Student: The target is a bacterial DUF721 domain-containing protein.

Target sequence: MATPPVNRRHHAVSLQQAAQESPTLARLTELARDSAERLEAVQPLIPEALRSAVKPGPIDATTWCLLVQSNAAAAKLRQLLPALAAHLRSQGWEISAVRLKVQINREP

Starting minibinder: SPALEEFINMLRIAAFYGIELDRSIIEEMLSHFNIPDVLEELKRQLERFDFDEETRRVFNKVIEVLEELQ

Predicted complex (target, then binder):
């Protein structure tokens, strides 16, 4: 039986706060890493000219959102989305759809 | 840098999910970064792109924390 000194009780409260913050950061890191890995896996299917316009986006259940920085890039990528989803499924991801969110670049 | 781009994408993801990033979480995320570089890039992102209100709010909160740490 460990003796529970007052310092351990104060430390336990701090650990509870850290755990709450740590689970939040851990979940965010996992989501971001998963999204980046999906983008890395599909890079060979994306025309090289479009790759710089594409960023990994959020995952909502089985839908992966891909961020695109221009309407022109989005129009070209839209035709590829079923192939990207199929490729990811073949690699083991549970993907029902890949969607696009357009984020317009103000500079040109 | 790839690491900085990943950090920016994490903020966009946090905004999408409505994940609240308090100061201690932001400080932990930044433990591996050069703070001036992150601050400069966030300000550049806000000037360069038309973000929605949620994303802008998250970016601005992170900027506030970073400026307090300098």
């Amino acid at each position: 039986m460990a003796t529970p000194p007052v310092n351990r009780r104060h430390h336990a409260v701090s650990l509870q706060q850290a755990a709450q913050e740590s689970p939040t950061l851990a979940r965010l890191t996992e989501l971001a890493r998963d999204s980046a890995e999906r983008l890395e896996a599909v890079q060979p299917l994306i025309p090289e000219a479009l790759r710089s316009a594409v960023k990994p986006g959020p995952i909502d259940a089985t839908t992966w959102c891909l961020l695109v920085q221009s309407n022109a890039a989005a129009a070209k990528l839209r035709q590829l989305l079923p192939a990207l989803a199929a490729h990811l499924r073949s690699q083991g991801w549970e993907i029902s759809a890949v969607r696009l969110k357009v984020q317009i670049n103000r500079e040109p | 840098s790839p690491a900085l781009e990943e950090f920016i994408n994490m903020l966009r993801i946090a905004a999408f999910y409505g994940i609240e990033l308090d100061r201690s979480i932001i400080e932990e995320m930044l433990s591996h970064f050069n703070i001036p570089d992150v601050l400069e890039e966030l300000k550049r992102q806000l000037e360069r792109f038309d973000f929605d209100e949620e994303t802008r709010r998250v970016f601005n909160k992170v900027i506030e924390v970073l400026e307090e740490l300098q």

Every structure and binding outcome discussed here comes from computational prediction rather than measurement.

In the first trial, does the binder edit I25K give tighter binding than this parent sequence?

Tutor: No, predicted binding is weaker. In the binder's second helix, lysine rests against target T24 just as isoleucine does. The contact survives, so the cost may lie in putting a charge where a nonpolar side chain fits. The edit is dropped.

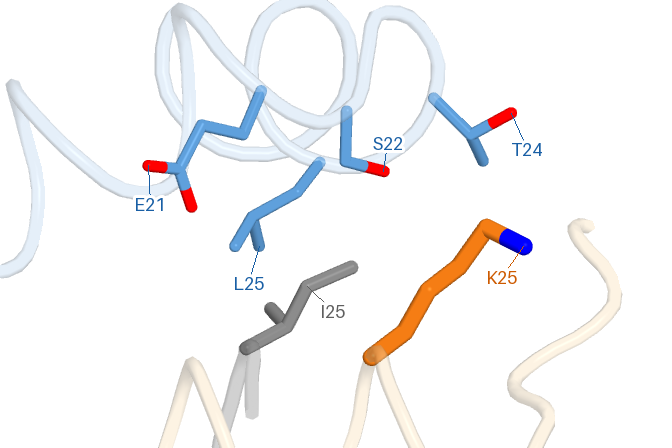
I25K beside target E21, S22, T24 and L25, with the old side chain gray, the new one orange and target residues blue. Dashes in these pictures mark polar contacts in a single prediction; the text counts only contacts that most of the models share.

Student: If M29Y and L46Y are made together, does the binder lose grip?

Tutor: Yes, its grip is expected to loosen. In helix 2, M29 touches target L25 and L28, whereas the bulkier tyrosine meets L15 and L25. In helix 3, position 46 loses its backbone hydrogen bond to target R106. Either edit could be responsible, and neither is kept.

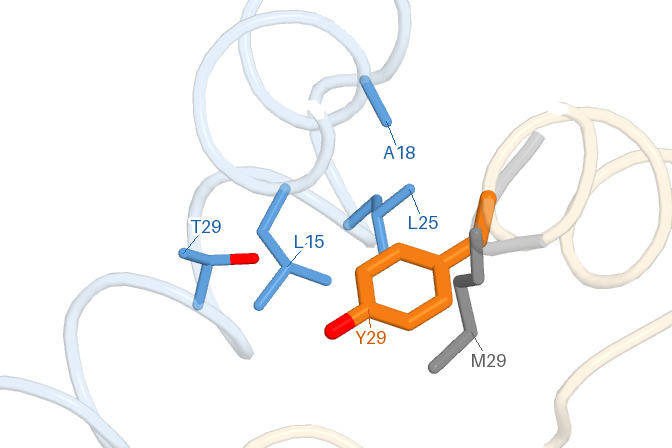
M29Y with target L15, A18, L25 and T29, the old binder overlaid on the new pose.

Student: Does Y17F with D50H bind more tightly or more loosely than the parent sequence?

Tutor: More loosely, by prediction. In helix 1, Y17 contacts target L31, P58 and I59 and hydrogen-bonds to the I59 backbone. Binder loop residue D50 has a backbone bond with target I104 and a salt bridge with R106. The edits remove a hydroxyl and a negative charge, but the variant cannot be placed reliably, so its contacts are unknown.

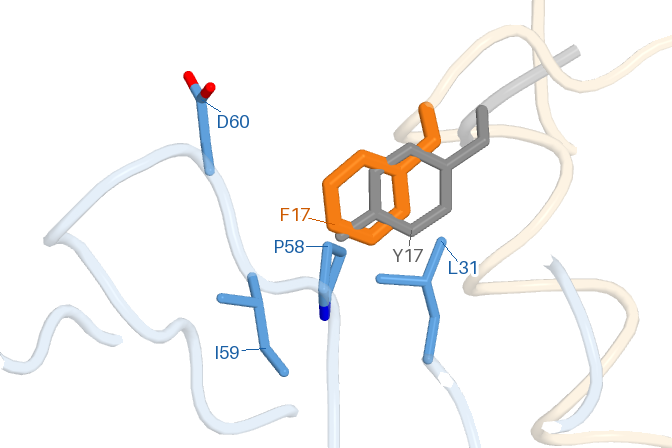
Y17F with target L31, P58, I59 and D60.

Student: Is R48S expected to keep, gain or lose binding?

Tutor: It is expected to keep it. At the end of helix 3, serine gives up arginine's contacts with target N105 and E107 but retains the backbone hydrogen bond with R106. The long side chain appears dispensable. Ties, like losses, leave the parent sequence unchanged.

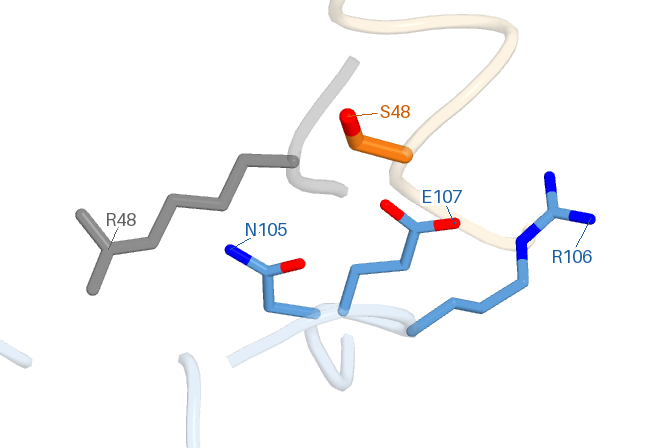
R48S with target N105, R106 and E107.

Student: What does S24R do to complex formation?

Tutor: It is predicted to leave it about the same. S24, in helix 2, has no stable target contact, and arginine only grazes target Q17, apparently too little to matter.

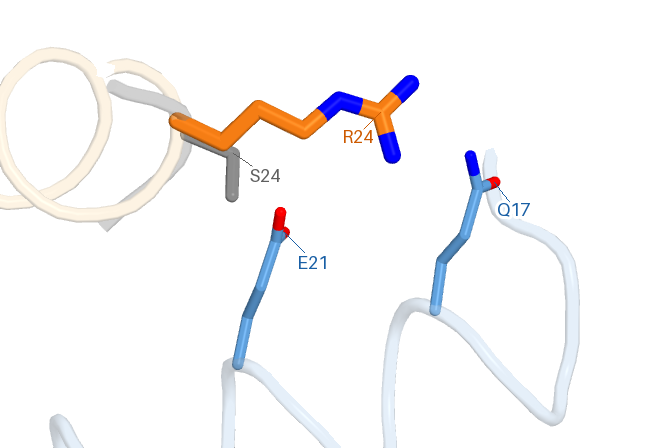
S24R with target Q17 and E21.

Student: Does E5K bind more tightly than the parent sequence?

Tutor: No, modelled binding is weaker. E5, in helix 1, forms a salt bridge with target K55, while lysine finds no lasting partner. Reversing the charge probably costs a useful attraction.

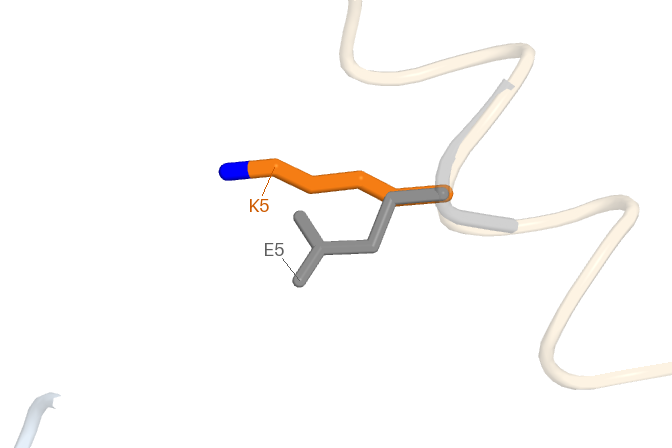
E5K, with the old binder overlaid on the new pose.

Student: Would E28M with F49L loosen the binder's grip?

Tutor: No, the predicted grip stays about the same. In helix 2, position 28 trades target L25 for S22. In the loop after helix 3, F49 lies against target Q69, Q103 and N105, and its backbone bonds to R106. Leucine only brushes target residues 103 to 105, so the contacts do not readily explain the tie.

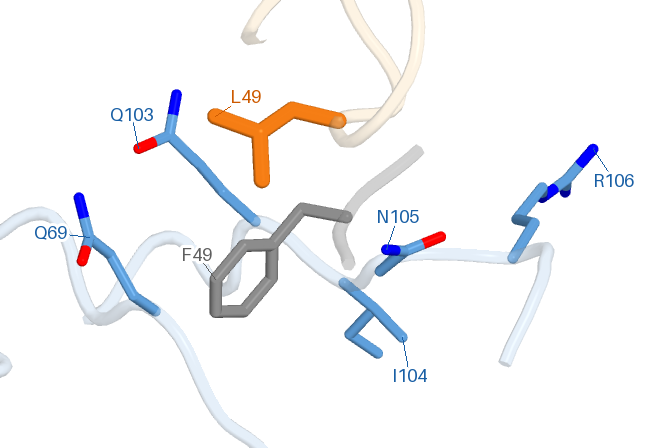
F49L with target Q69 and Q103 through R106.

Student: Does S24K bind more tightly or more loosely?

Tutor: Neither; it is computed to bind about as well. Like serine, lysine makes no persistent contact, which fits a position outside the working interface.

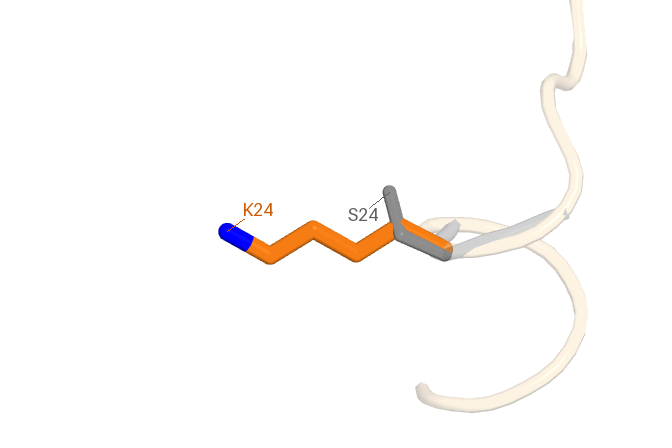
S24K, with the old binder superimposed on the new pose.

Student: Should I25V with E47R keep, gain or lose binding?

Tutor: The pair is predicted to keep it. Valine preserves the contact with target T24 and, unlike the earlier lysine, stays nonpolar. In helix 3, position 47 goes from a backbone hydrogen bond with target R106 to a glancing touch.

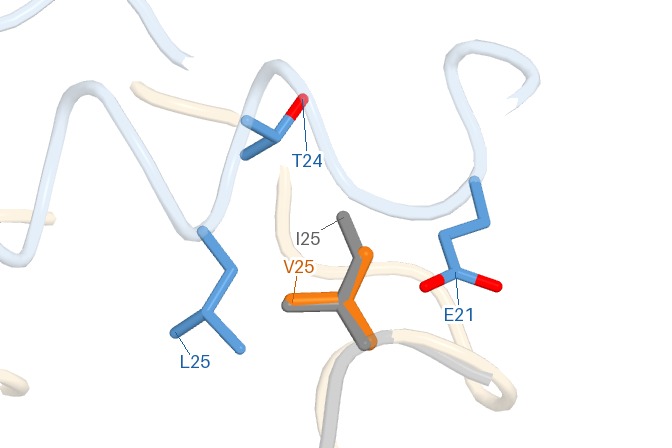
I25V with target E21, T24 and L25.

Student: How does F49E affect complex formation?

Tutor: Complex formation is predicted to be disfavoured. Of the ring's contacts, glutamate retains only a faint one with target Q69. The binder shifts, and its residues 47, 48 and 50 lose backbone hydrogen bonds to target R106 or I104. Since leucine is tolerated, a nonpolar side chain may help seat this loop.

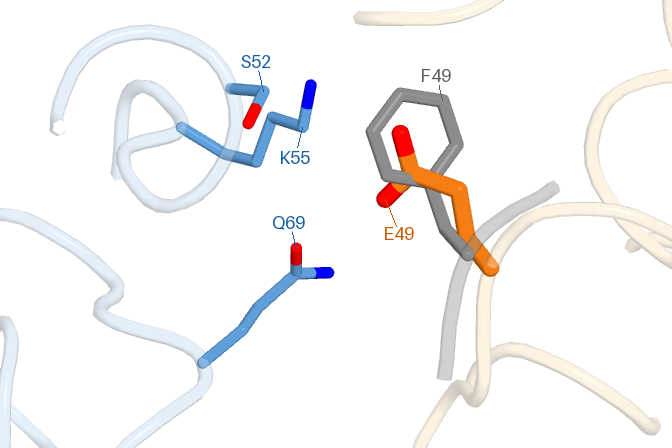
F49E with target S52, K55 and Q69, the old binder overlaid on the new pose.

Student: Does S24K with R48T bind more tightly than the parent sequence?

Tutor: No, predicted binding is essentially unchanged. Position 24 again has no steady partner. Threonine, like serine at 48, sheds the contacts with target N105 and E107 but keeps the backbone bond with R106.

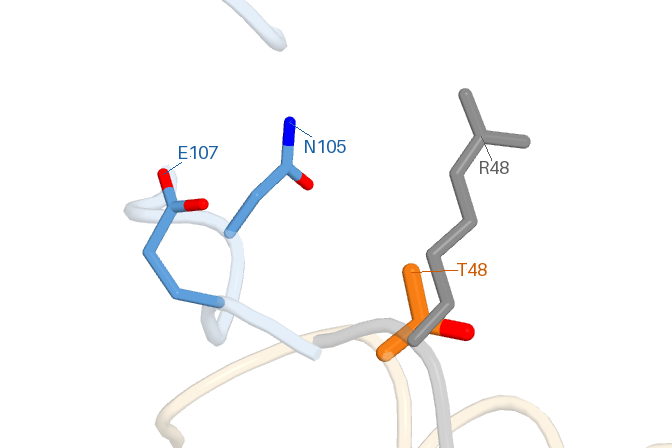
R48T with target N105 and E107.

Student: If N9L and M10K are made, does the binder lose grip?

Tutor: No, its grip is predicted to tighten greatly, and this becomes the parent sequence. Both edits are in helix 1. N9 touches only target P56, while leucine also reaches A32 and G57, a patch suited to a nonpolar side chain. K10 keeps methionine's contact with target L28 and adds packing and a hydrogen bond to T29, plausibly because lysine combines a hydrocarbon stem with a polar tip. Binder E6 also gains a salt bridge with target R33. Neither edit is tried alone, so the credit belongs to the pair.

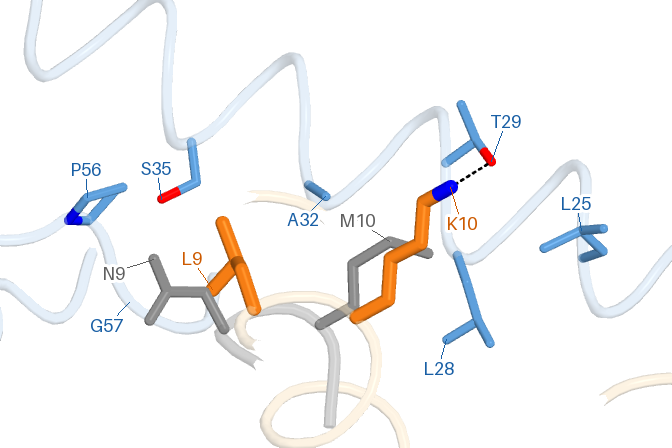
N9L and M10K with target residues including L28, T29, A32, P56 and G57.

Student: Does adding I25A and L46E make binding tighter or looser?

Tutor: Looser, in the prediction. Alanine loses isoleucine's contact with target T24 and scarcely reaches L25, while position 46 only skims target R106 before and after. Alanine may be too small, though the new charge in helix 3 could also contribute.

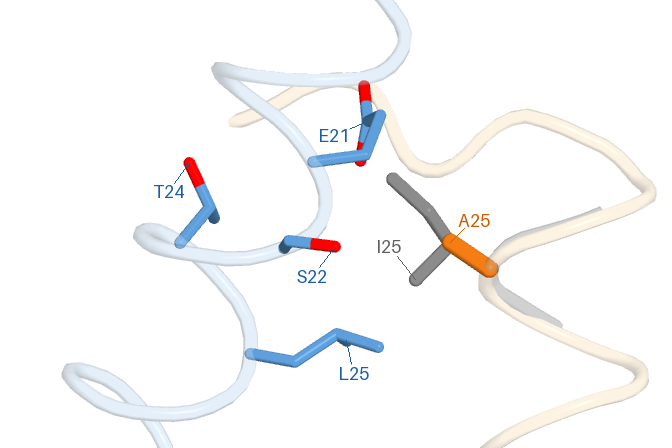
I25A with target E21, S22, T24 and L25.

Student: Is L21M with F49M expected to keep, gain or lose binding?

Tutor: It is expected to keep it. L21, in the loop after helix 1, lightly touches target T24 and L28, and methionine settles against L28. M49 retains target N105 but loses the Q103 contact and the backbone bond to R106. Both positions stay nonpolar, which may explain the tolerance.

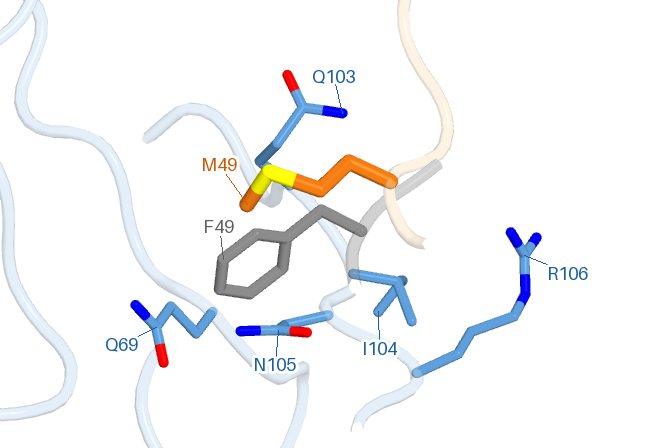
F49M with target Q69 and Q103 through R106.

Student: What is the effect of F16D on complex formation?

Tutor: It is predicted to be disfavoured. In helix 1, F16 lies against target P58 and D60, and aspartate keeps only P58. Losing the ring's broad surface and bringing a negative charge near target D60 are both plausible costs.

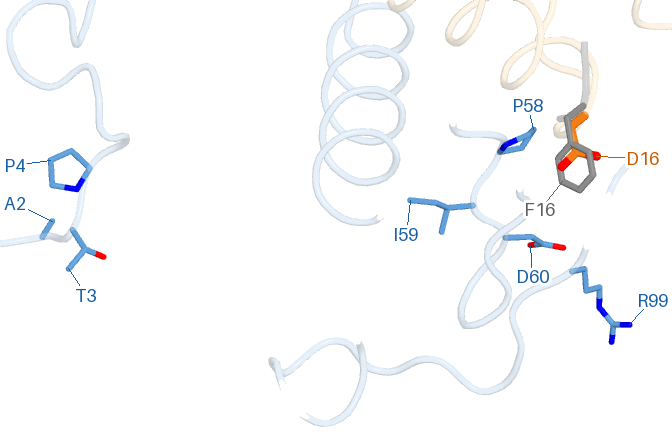
F16D with target residues including P58, I59, D60 and R99.

Student: Does A15S with F49D bind more tightly than the parent sequence?

Tutor: No, computed binding is far weaker. Position 15, in helix 1, has no stable target contact either way. D49 keeps target Q103 but loses N105 and the backbone bond to R106. This echoes F49E, suggesting that acids suit the site poorly, although A15S might also disturb the binder's own helix.

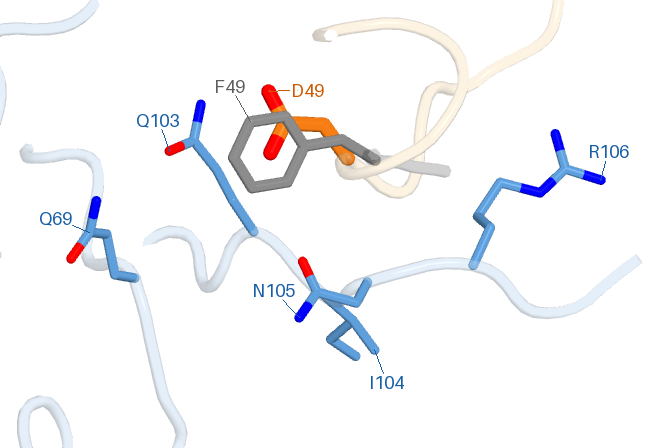
F49D with target Q69 and Q103 through R106.

Student: Would L21H cost the binder any grip?

Tutor: Yes, its modelled grip loosens greatly. Histidine loses leucine's light contacts with target T24 and L28, and binder K10 also comes off L28. These small changes hardly explain so large an effect. Perhaps leucine or methionine supports the binder's own packing in a way histidine cannot.

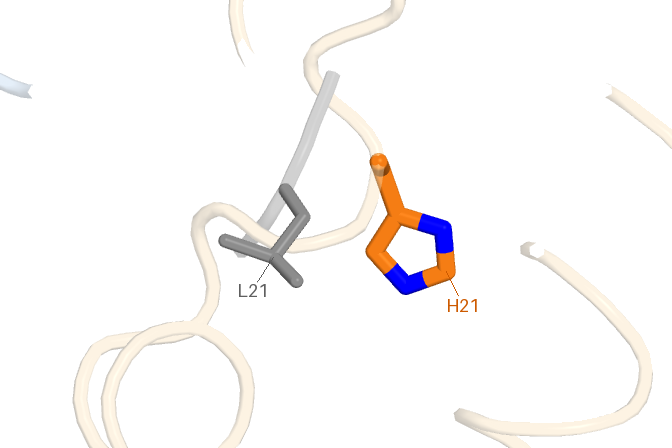
L21H, with the old binder overlaid on the new pose.

Student: Does Y17Q bind more tightly or more loosely than the parent sequence?

Tutor: More tightly, by prediction, so the edit is kept. Glutamine preserves tyrosine's hydrogen bond to the backbone of target I59 and contacts D60 in place of L31. Binder F16 gains target I59 and C65, and binder F49 gains target I104, although binder D50 loses its backbone bond there. A slimmer hydrogen-bonding side chain may let the neighbouring F16 ring fit more closely.

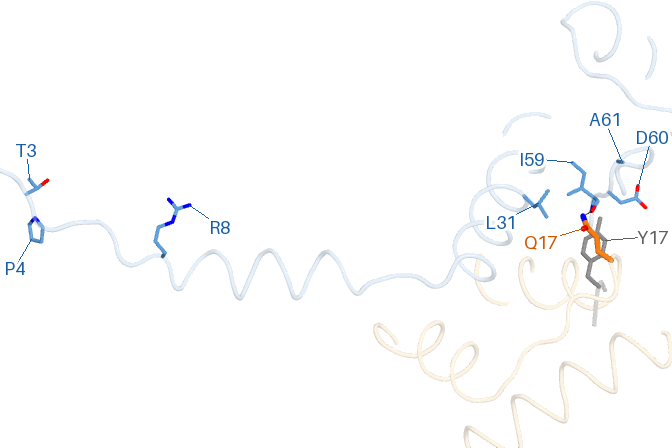
Y17Q with target residues including L31, I59, D60 and A61.

Student: Which design is best overall?

Tutor: The one carrying N9L, M10K and Y17Q. It is predicted to bind far better than the start, and its interface is modelled with confidence.

Final sequence: SPALEEFILKLRIAAFQGIELDRSIIEEMLSHFNIPDVLEELKRQLERFDFDEETRRVFNKVIEVLEELQ

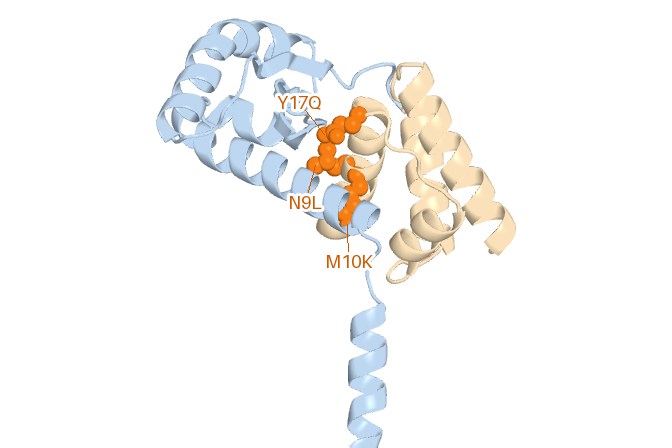
The final complex, with the target pale blue, the binder pale orange and side chains that differ from the start as orange spheres.

Student: What does this target want from a binder?

Tutor: The predictions favour a first helix with a nonpolar centre: L9, I13, A14 and F16 together cover target L28, L31, A32 and P56 through I59. Polar partners surround it, with binder E5 and E6 pairing with target K55 and R33, binder K10 bonding to target T29, and binder Q17 to the target's I59 backbone.

Elsewhere on the binder, they favour nonpolar side chains: leucine or methionine at 21, isoleucine or valine at 25, and phenylalanine, leucine or methionine at 49. Positions 24 and 48 tolerate the edits tried. They disfavour lysine at 5 or 25, aspartate at 16, histidine at 21 and an acid at 49. Retaining M29, L46 and D50 also looks prudent, though that evidence comes only from paired edits.